# Shaping a minibinder against FabZ

A binder at this site on FabZ, a dehydratase of fatty acid synthesis, here from Bacteroidota, faces a mixed chemical problem. Hydrophobic side chains lie among glutamates and exposed backbone groups, so covering the greasy surface risks stripping water from polar atoms that then need new partners.

The target sequence is: MNKIKLPNHTIEFIKQLIPQREPIIMVDTIFEYEEGKVVGGLTVTVDSIFVASQELNESGLLEHMAQTVALYTGYQFYIRKETAPTGYIGSMKSIDIYRLPKVNDNLITTATILHEVMGVTLVSIETKINGEIIAKGEMKTVIAET

The 74-residue starting binder is: RSELEYMLEYAEMKAKILNPGLAKDPNKLERYEKDGKVVFRFETKKNHEVVLTLSEEGEFKVYYDGEIVYIHSI

Predicted complex (target, then binder):
Amino acid sequence: MNKIKLPNHTIEFIKQLIPQREPIIMVDTIFEYEEGKVVGGLTVTVDSIFVASQELNESGLLEHMAQTVALYTGYQFYIRKETAPTGYIGSMKSIDIYRLPKVNDNLITTATILHEVMGVTLVSIETKINGEIIAKGEMKTVIAET
Amino acid sequence: RSELEYMLEYAEMKAKILNPGLAKDPNKLERYEKDGKVVFRFETKKNHEVVLTLSEEGEFKVYYDGEIVYIHSI
Repeated sequence: MNKIKLPNHTIEFIKQLIPQREPIIMVDTIFEYEEGKVVGGLTVTVDSIFVASQELNESGLLEHMAQTVALYTGYQFYIRKETAPTGYIGSMKSIDIYRLPKVNDNLITTATILHEVMGVTLVSIETKINGEIIAKGEMKTVIAET
Repeated sequence: RSELEYMLEYAEMKAKILNPGLAKDPNKLERYEKDGKVVFRFETKKNHEVVLTLSEEGEFKVYYDGEIVYIHSI
């Protein structure tokens, strides 16, 4: 079944799952994977291009959330031993951000698949710091046909 | 192709996600066509350049100071 141990903090493994690279890669951990759910993580560092005045901006938070959703598809293709296509996020219409992270915060983001129709996947996503929800909403993803 | 239409929407969304947090002036997000590509370009607060391109063949790239930091082809 799953032959790699989770949680996994190895950036080289994360790079096998998603196509983003430094300095825009915004996931450093995959905590959990199961049918319909993935949990990803990020420790906010002062040297991130998305950080100013000790705070991760909205662009960085949204990238982290989007890249966590991409982990789901990437992990699926990894366990099938196939080359992962890039999932597209077609819409981020319902993301509420209650506060922005600070440097050294540990983000834990859960993406839950709500349903999939005709190659479009509706995903619920929620980001927590120390158990507090700081952002949540929904995203649509589309996988390109080849 | 319908896939190219999806990639254009993706490129627009990616530009709109990256620009506000990085841009020196968010109102100066450039969009133009060059050499058959749709291009989004802006300068960052720290004087770096971000360029996003989508080719007619559906190849999407993000450049940071001229280096590819994301690539996807349909």

Every verdict on binding comes from a calculation on a predicted interface, so neither structures nor outcomes are measured.

The binder meets FabZ mainly through helix 1 and strand 5. Each candidate is compared with the parent sequence, meaning the best design so far. Edits are always in the binder, and FabZ residues are marked as the target's.

## 1. What does V69H do in strand 5?

It is predicted to impair binding and is not kept. V69 pairs its backbone with that of target R21 and rests against target P23 and I24. Histidine yields no reliable pose, perhaps because a polar ring suits this hydrophobic spot poorly.

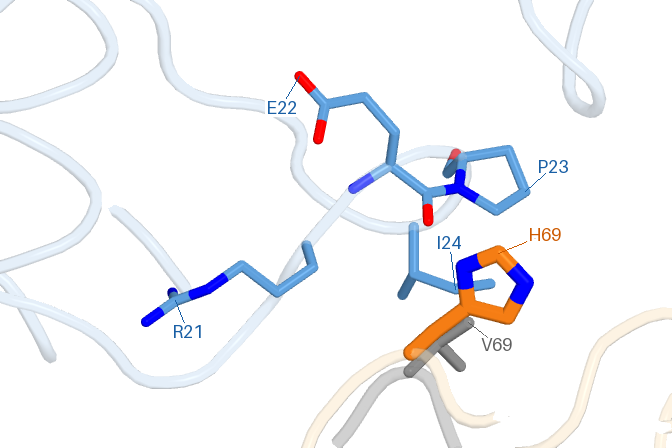
V69H, with the old side chain gray, the new one orange, and target R21, E22, P23 and I24 blue. These views use one predicted model apiece and draw its polar contacts as dashes; the description keeps to bonds found in a majority of the models.

## 2. How does P20K fare in helix 1?

It is predicted to boost binding greatly and enters the parent sequence. Proline only grazes target S59, whereas lysine forms a salt bridge with target E58, and binder I17 gains packing against target S59. Charge pairing probably helps, and removing proline may also relax the helix.

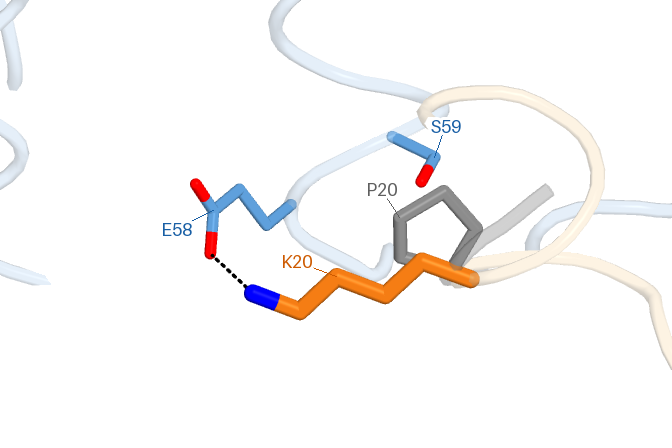
P20K beside target E58 and S59.

## 3. What happens when M7F and I17F put rings on helix 1?

The candidate underperforms badly in silico and is dropped. Position 7 loses its contact with target I89. F17 keeps its backbone hydrogen bond to target S59 and reaches target L62 and E63, but binder L18 loses touch with that glutamate. Either ring could be too bulky.

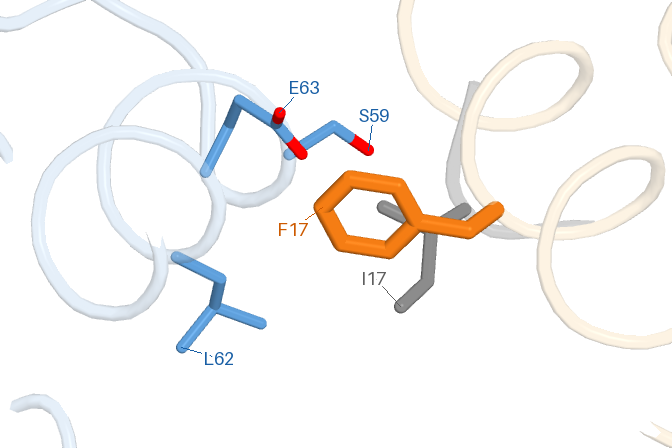
I17F with target S59, L62 and E63.

## 4. What comes of pairing K14M with H72Y?

The pair is predicted to diminish binding sharply and is discarded. In the parent sequence, K14 on helix 1 forms a salt bridge with target E63, and H72 on strand 5 hydrogen-bonds to the backbone of target G87 and Y88. Methionine cannot supply the charge, but with paired edits and no dependable pose, the cause stays open.

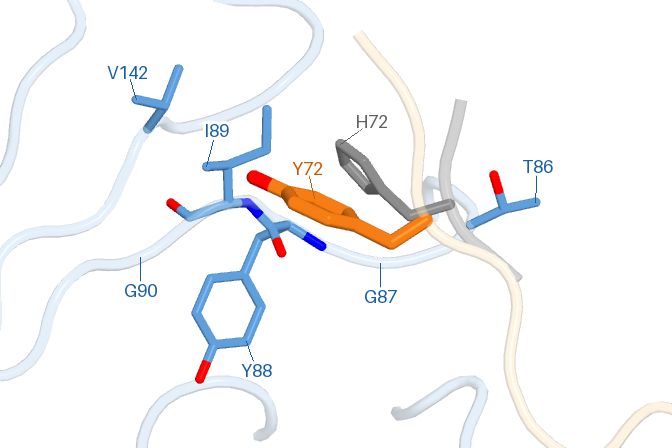
H72Y laid onto the parent's pose, near target T86, G87, Y88 and I89.

## 5. What if G21Q adds a side chain to helix 1?

A large loss of binding is predicted, so glycine stays. Its backbone hydrogen-bonds to target N57 and S59, a close approach that may leave no room for a side chain. The glutamine variant cannot be placed with confidence.

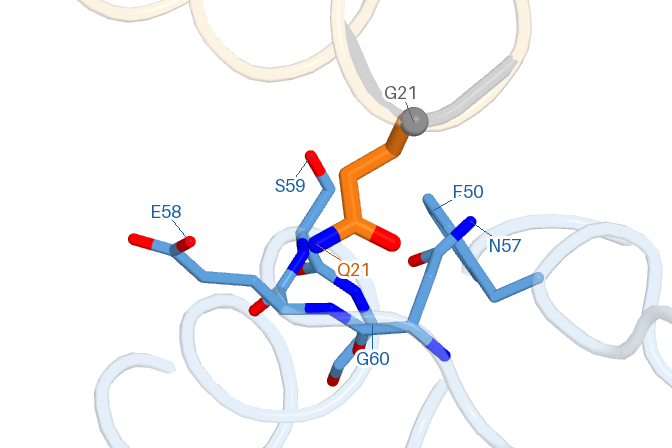
G21Q laid onto the parent's pose, near target F50, N57, E58 and S59.

## 6. Does I74E matter at the binder's tail?

Predicted binding is essentially unchanged, and the edit is not kept. Isoleucine has no lasting contact, and glutamate merely brushes target T86 and E145, which suggests a peripheral position. Binder M13 gains a contact with target G90, to no evident benefit.

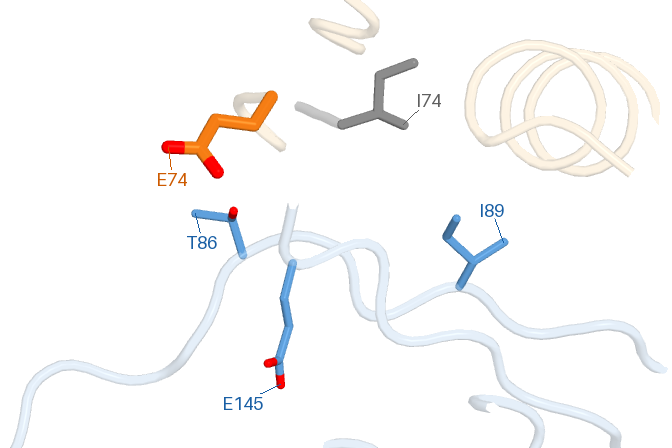
I74E with target T86, I89 and E145.

## 7. How does helix 1 take L18V with G21P?

Together they are predicted to impair binding severely, and neither is retained. L18 normally lies against target F50 and E63, while G21 bonds to target N57 and S59. No trustworthy pose emerges, but valine has less reach and proline lacks a backbone NH, so either could contribute.

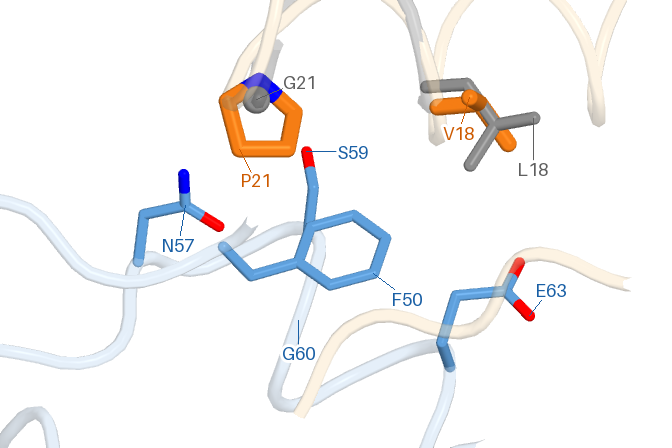
G21P and L18V laid onto the parent's pose, near target F50, N57, S59 and E63.

## 8. What is the effect of I71E on strand 5?

It is predicted to improve binding and joins P20K in the parent sequence. Isoleucine skims target P19, and glutamate adds only faint contacts with target T86 and G87. These do not explain the gain.

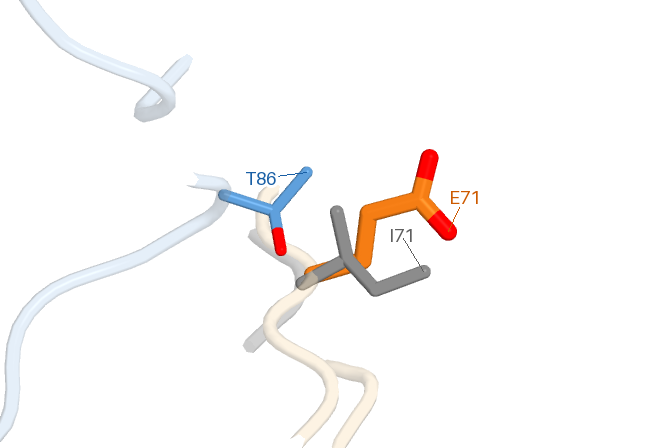
I71E beside target T86.

## 9. What changes with H72L, next along the strand?

The candidate matches the parent sequence in silico and is not adopted. Leucine still touches target G87, but gives up histidine's packing against target T86 and I89 and its hydrogen bonds to the target backbone. Those bonds may barely repay the cost of removing water from histidine.

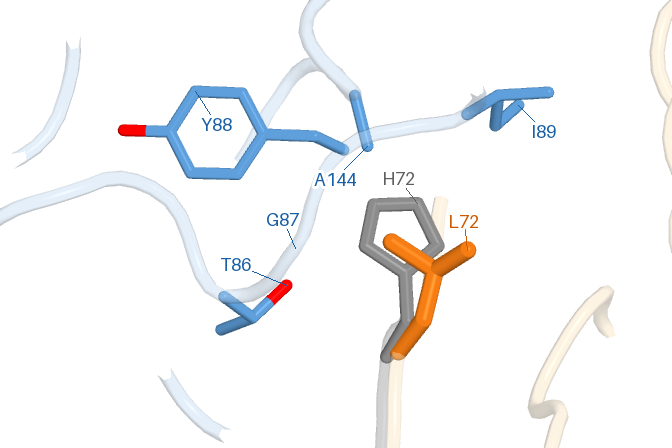
H72L with target T86, G87, Y88 and I89.

## 10. How does strand 5 respond to V69W?

Tryptophan is predicted to diminish binding greatly, so valine remains. The ring spreads over target P23, I24 and I49, but the backbone pairing with target R21 disappears. Binder Y64 loses target P23, and binder L18 trades target E63 for I24. The added bulk seems to disturb the surrounding fit.

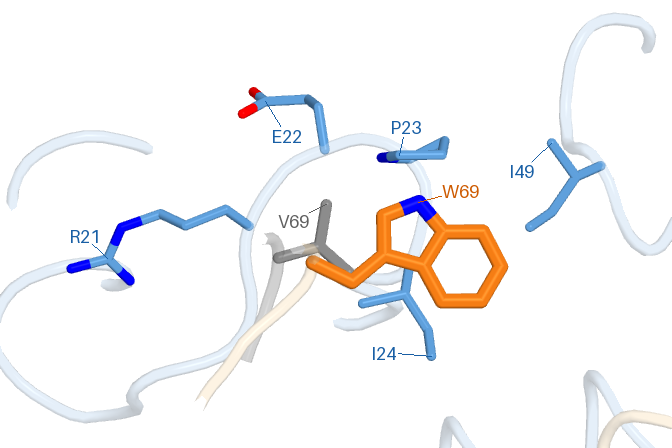
V69W among target R21, P23, I24 and I49.

## 11. What do G21T and Y70W do together?

This candidate underperforms by a wide margin in silico and is set aside. In the parent sequence, Y70 lies against target P19 and Q20 and hydrogen-bonds to the backbone of target Y88. The variant's pose is uncertain. Crowding at position 21 would fit the G21Q result, though tryptophan may contribute.

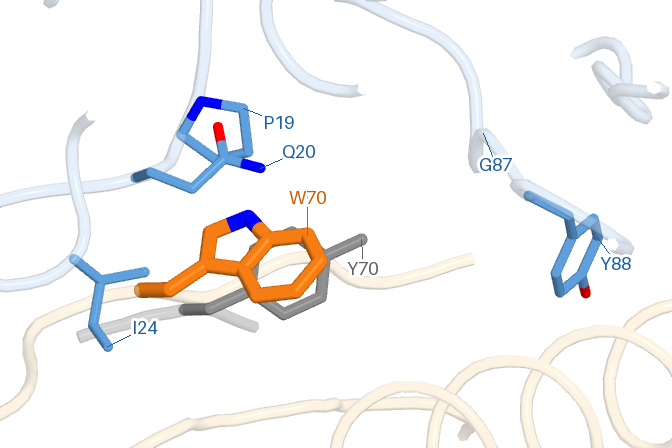
Y70W with target P19, Q20 and Y88.

## 12. Where does V69Y leave the design?

It is predicted to impair binding heavily and is rejected. No convincing pose replaces valine's fit against target R21 and I24. Histidine, tryptophan and tyrosine differ in polarity yet all lose ground, so size and shape are the likely problem.

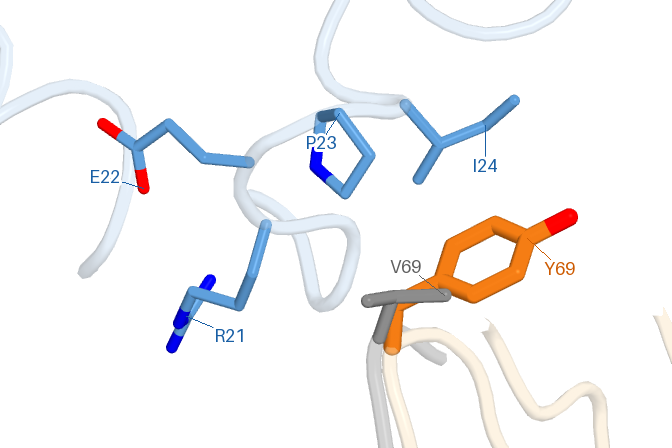
V69Y near target R21, E22, P23 and I24.

## 13. What follows from L22V in helix 1?

The edit is predicted to diminish binding, and leucine stays. Both side chains contact target I49 and F50, so the partners alone do not explain the loss. The shorter valine may cover them less snugly, and its branching is less suited to a helix.

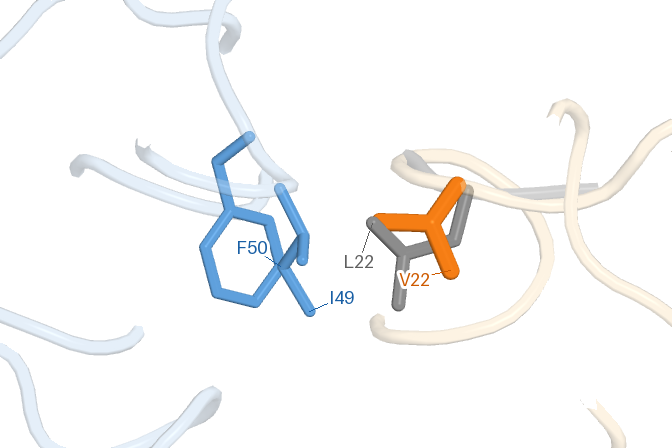
L22V against target I49 and F50.

## 14. How does I17H compare on the same helix?

It underperforms in silico and is not carried forward. Histidine preserves the contacts with target S59 and adds a hydrogen bond to target E63. However, binder L18 loses that glutamate, as in the I17F candidate, and binder M13 loses target S91. The new bond apparently fails to offset the disturbed packing.

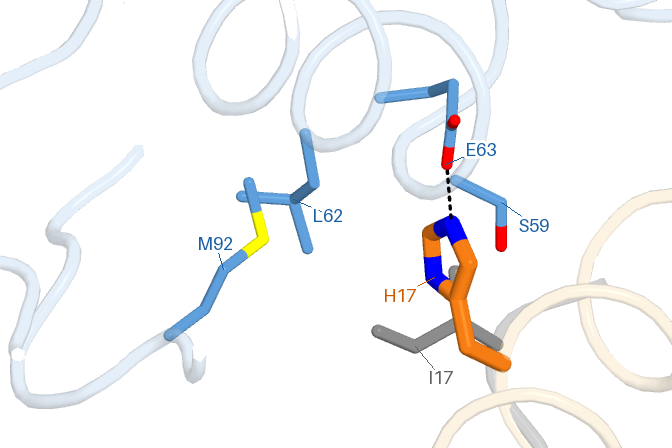
I17H with target S59, L62, E63 and M92.

## 15. What results from G21K alongside Y70Q?

The combination is predicted to diminish binding steeply and is dropped. It has no reliable pose. Glutamine removes the ring that lies against target P19 and Q20, while lysine may crowd target N57 and S59. The latter would fit every other replacement of G21, though the edits are not separated here.

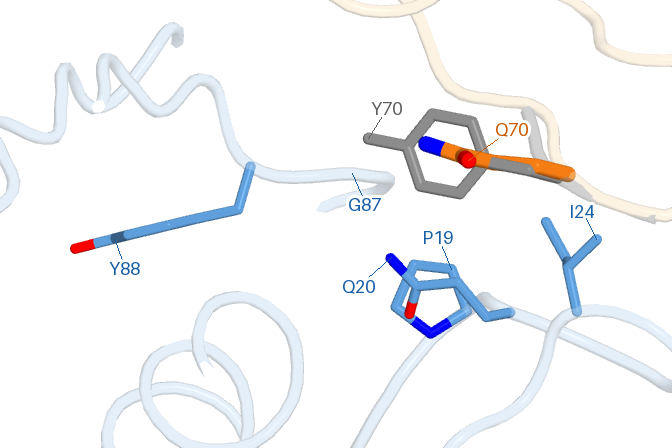
Y70Q laid onto the parent's pose, near target P19, Q20 and Y88.

## 16. What does removing a hydroxyl with Y70F do?

Predicted binding holds level, and the parent sequence stands. Phenylalanine keeps the packing against target P19 and Q20 without the hydrogen bond to the backbone of target Y88, so that bond appears dispensable.

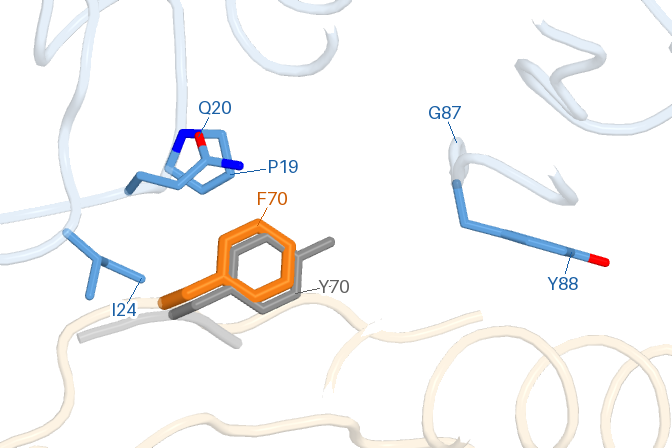
Y70F with target P19, Q20 and Y88.

## 17. What about E3F, early in helix 1?

It is predicted to impair binding and is left out. Glutamate hardly reaches target A144, whereas phenylalanine settles against target I89 and A144. The added contact does not explain the loss, though an acidic residue near a helix's start often stabilizes it.

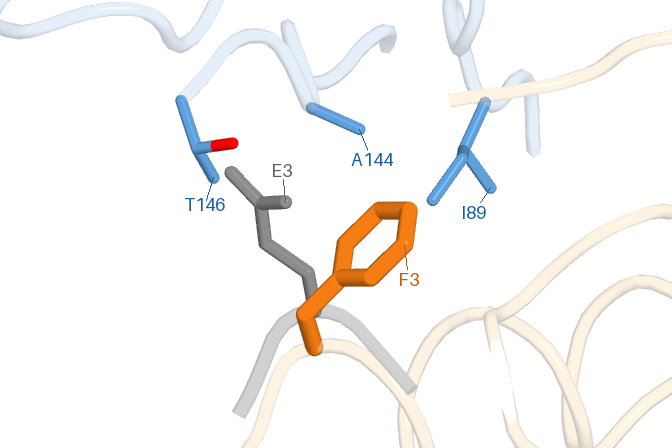
E3F near target I89, A144 and T146.

## 18. How do Y70E and H72F work together on strand 5?

The candidate outperforms the parent sequence in silico and replaces it. E70 still rests against target P19 and Q20, exchanging the hydrogen bond to target Y88 for one to target Q20. F72 lies against target T86, G87 and Y88 without histidine's hydrogen bonds. Glutamate plausibly suits the glutamine amide, and phenylalanine the neighboring surface, but neither edit can be credited alone.

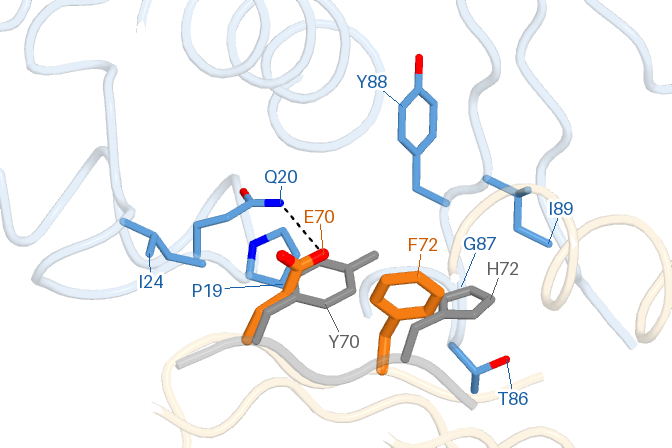
H72F and Y70E with target P19, Q20, T86, G87 and Y88.

## 19. What happens when E70R and S73K add positive charge?

They are predicted to impair binding greatly and are not kept. R70 swaps the hydrogen bond to target Q20 for bonds to the backbone of target T86 and Y88, while K73 loses serine's light touch on target T86 and G87.

The pose shifts: binder F72 gains target I89, but binder Y6 leaves target V142, and binder K14 and L18 stop packing against target E63. The strand's new contacts may come at the helix's expense.

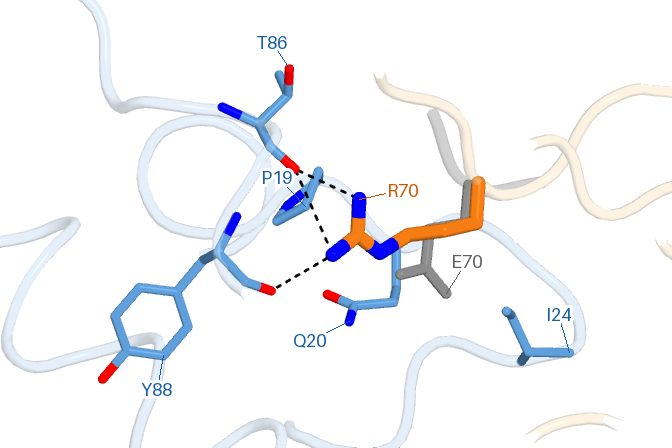
E70R with target P19, Q20, T86 and Y88.

## What does this target want from a binder?

The best design carries P20K, Y70E, I71E and H72F. It far outperforms the start in silico and has a confidently predicted interface.

Its sequence is: RSELEYMLEYAEMKAKILNKGLAKDPNKLERYEKDGKVVFRFETKKNHEVVLTLSEEGEFKVYYDGEIVEEFSI

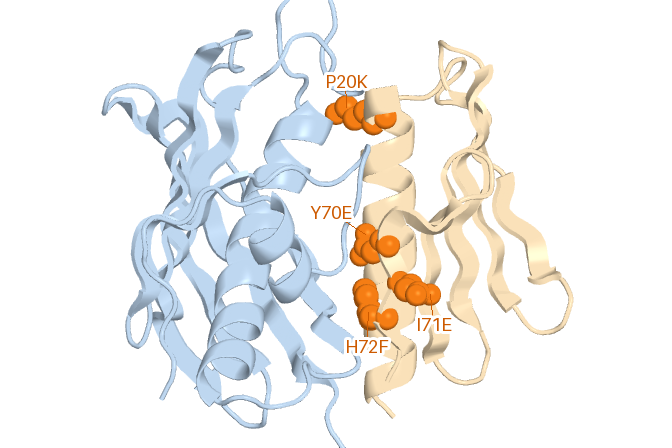
The final complex, with the target pale blue, the binder pale orange, and side chains that differ from the start as orange spheres.

On helix 1, the predictions favor lysines at 14 and 20, facing target E63 and E58, with the clearer evidence for K20. They favor glycine at 21, against target N57 and S59, and aliphatic packing around it: I17 on target L62 and M92, L18 on target F50, and L22 on target I49 and F50. Binder Y6, M7 and Y10 cover target I89, and binder M13 meets target S91 and M92, though none of these four is edited alone.

On strand 5, they favor a compact valine at 69 that preserves backbone pairing with target R21, glutamate at 71, and the combination of glutamate at 70 with phenylalanine at 72.

They disfavor side chains at 21, rings at 3, 17 or 69, valine at 22, and the basic pair at 70 and 73. Extra contact at one position tends to bring no predicted gain when it unsettles the packing elsewhere.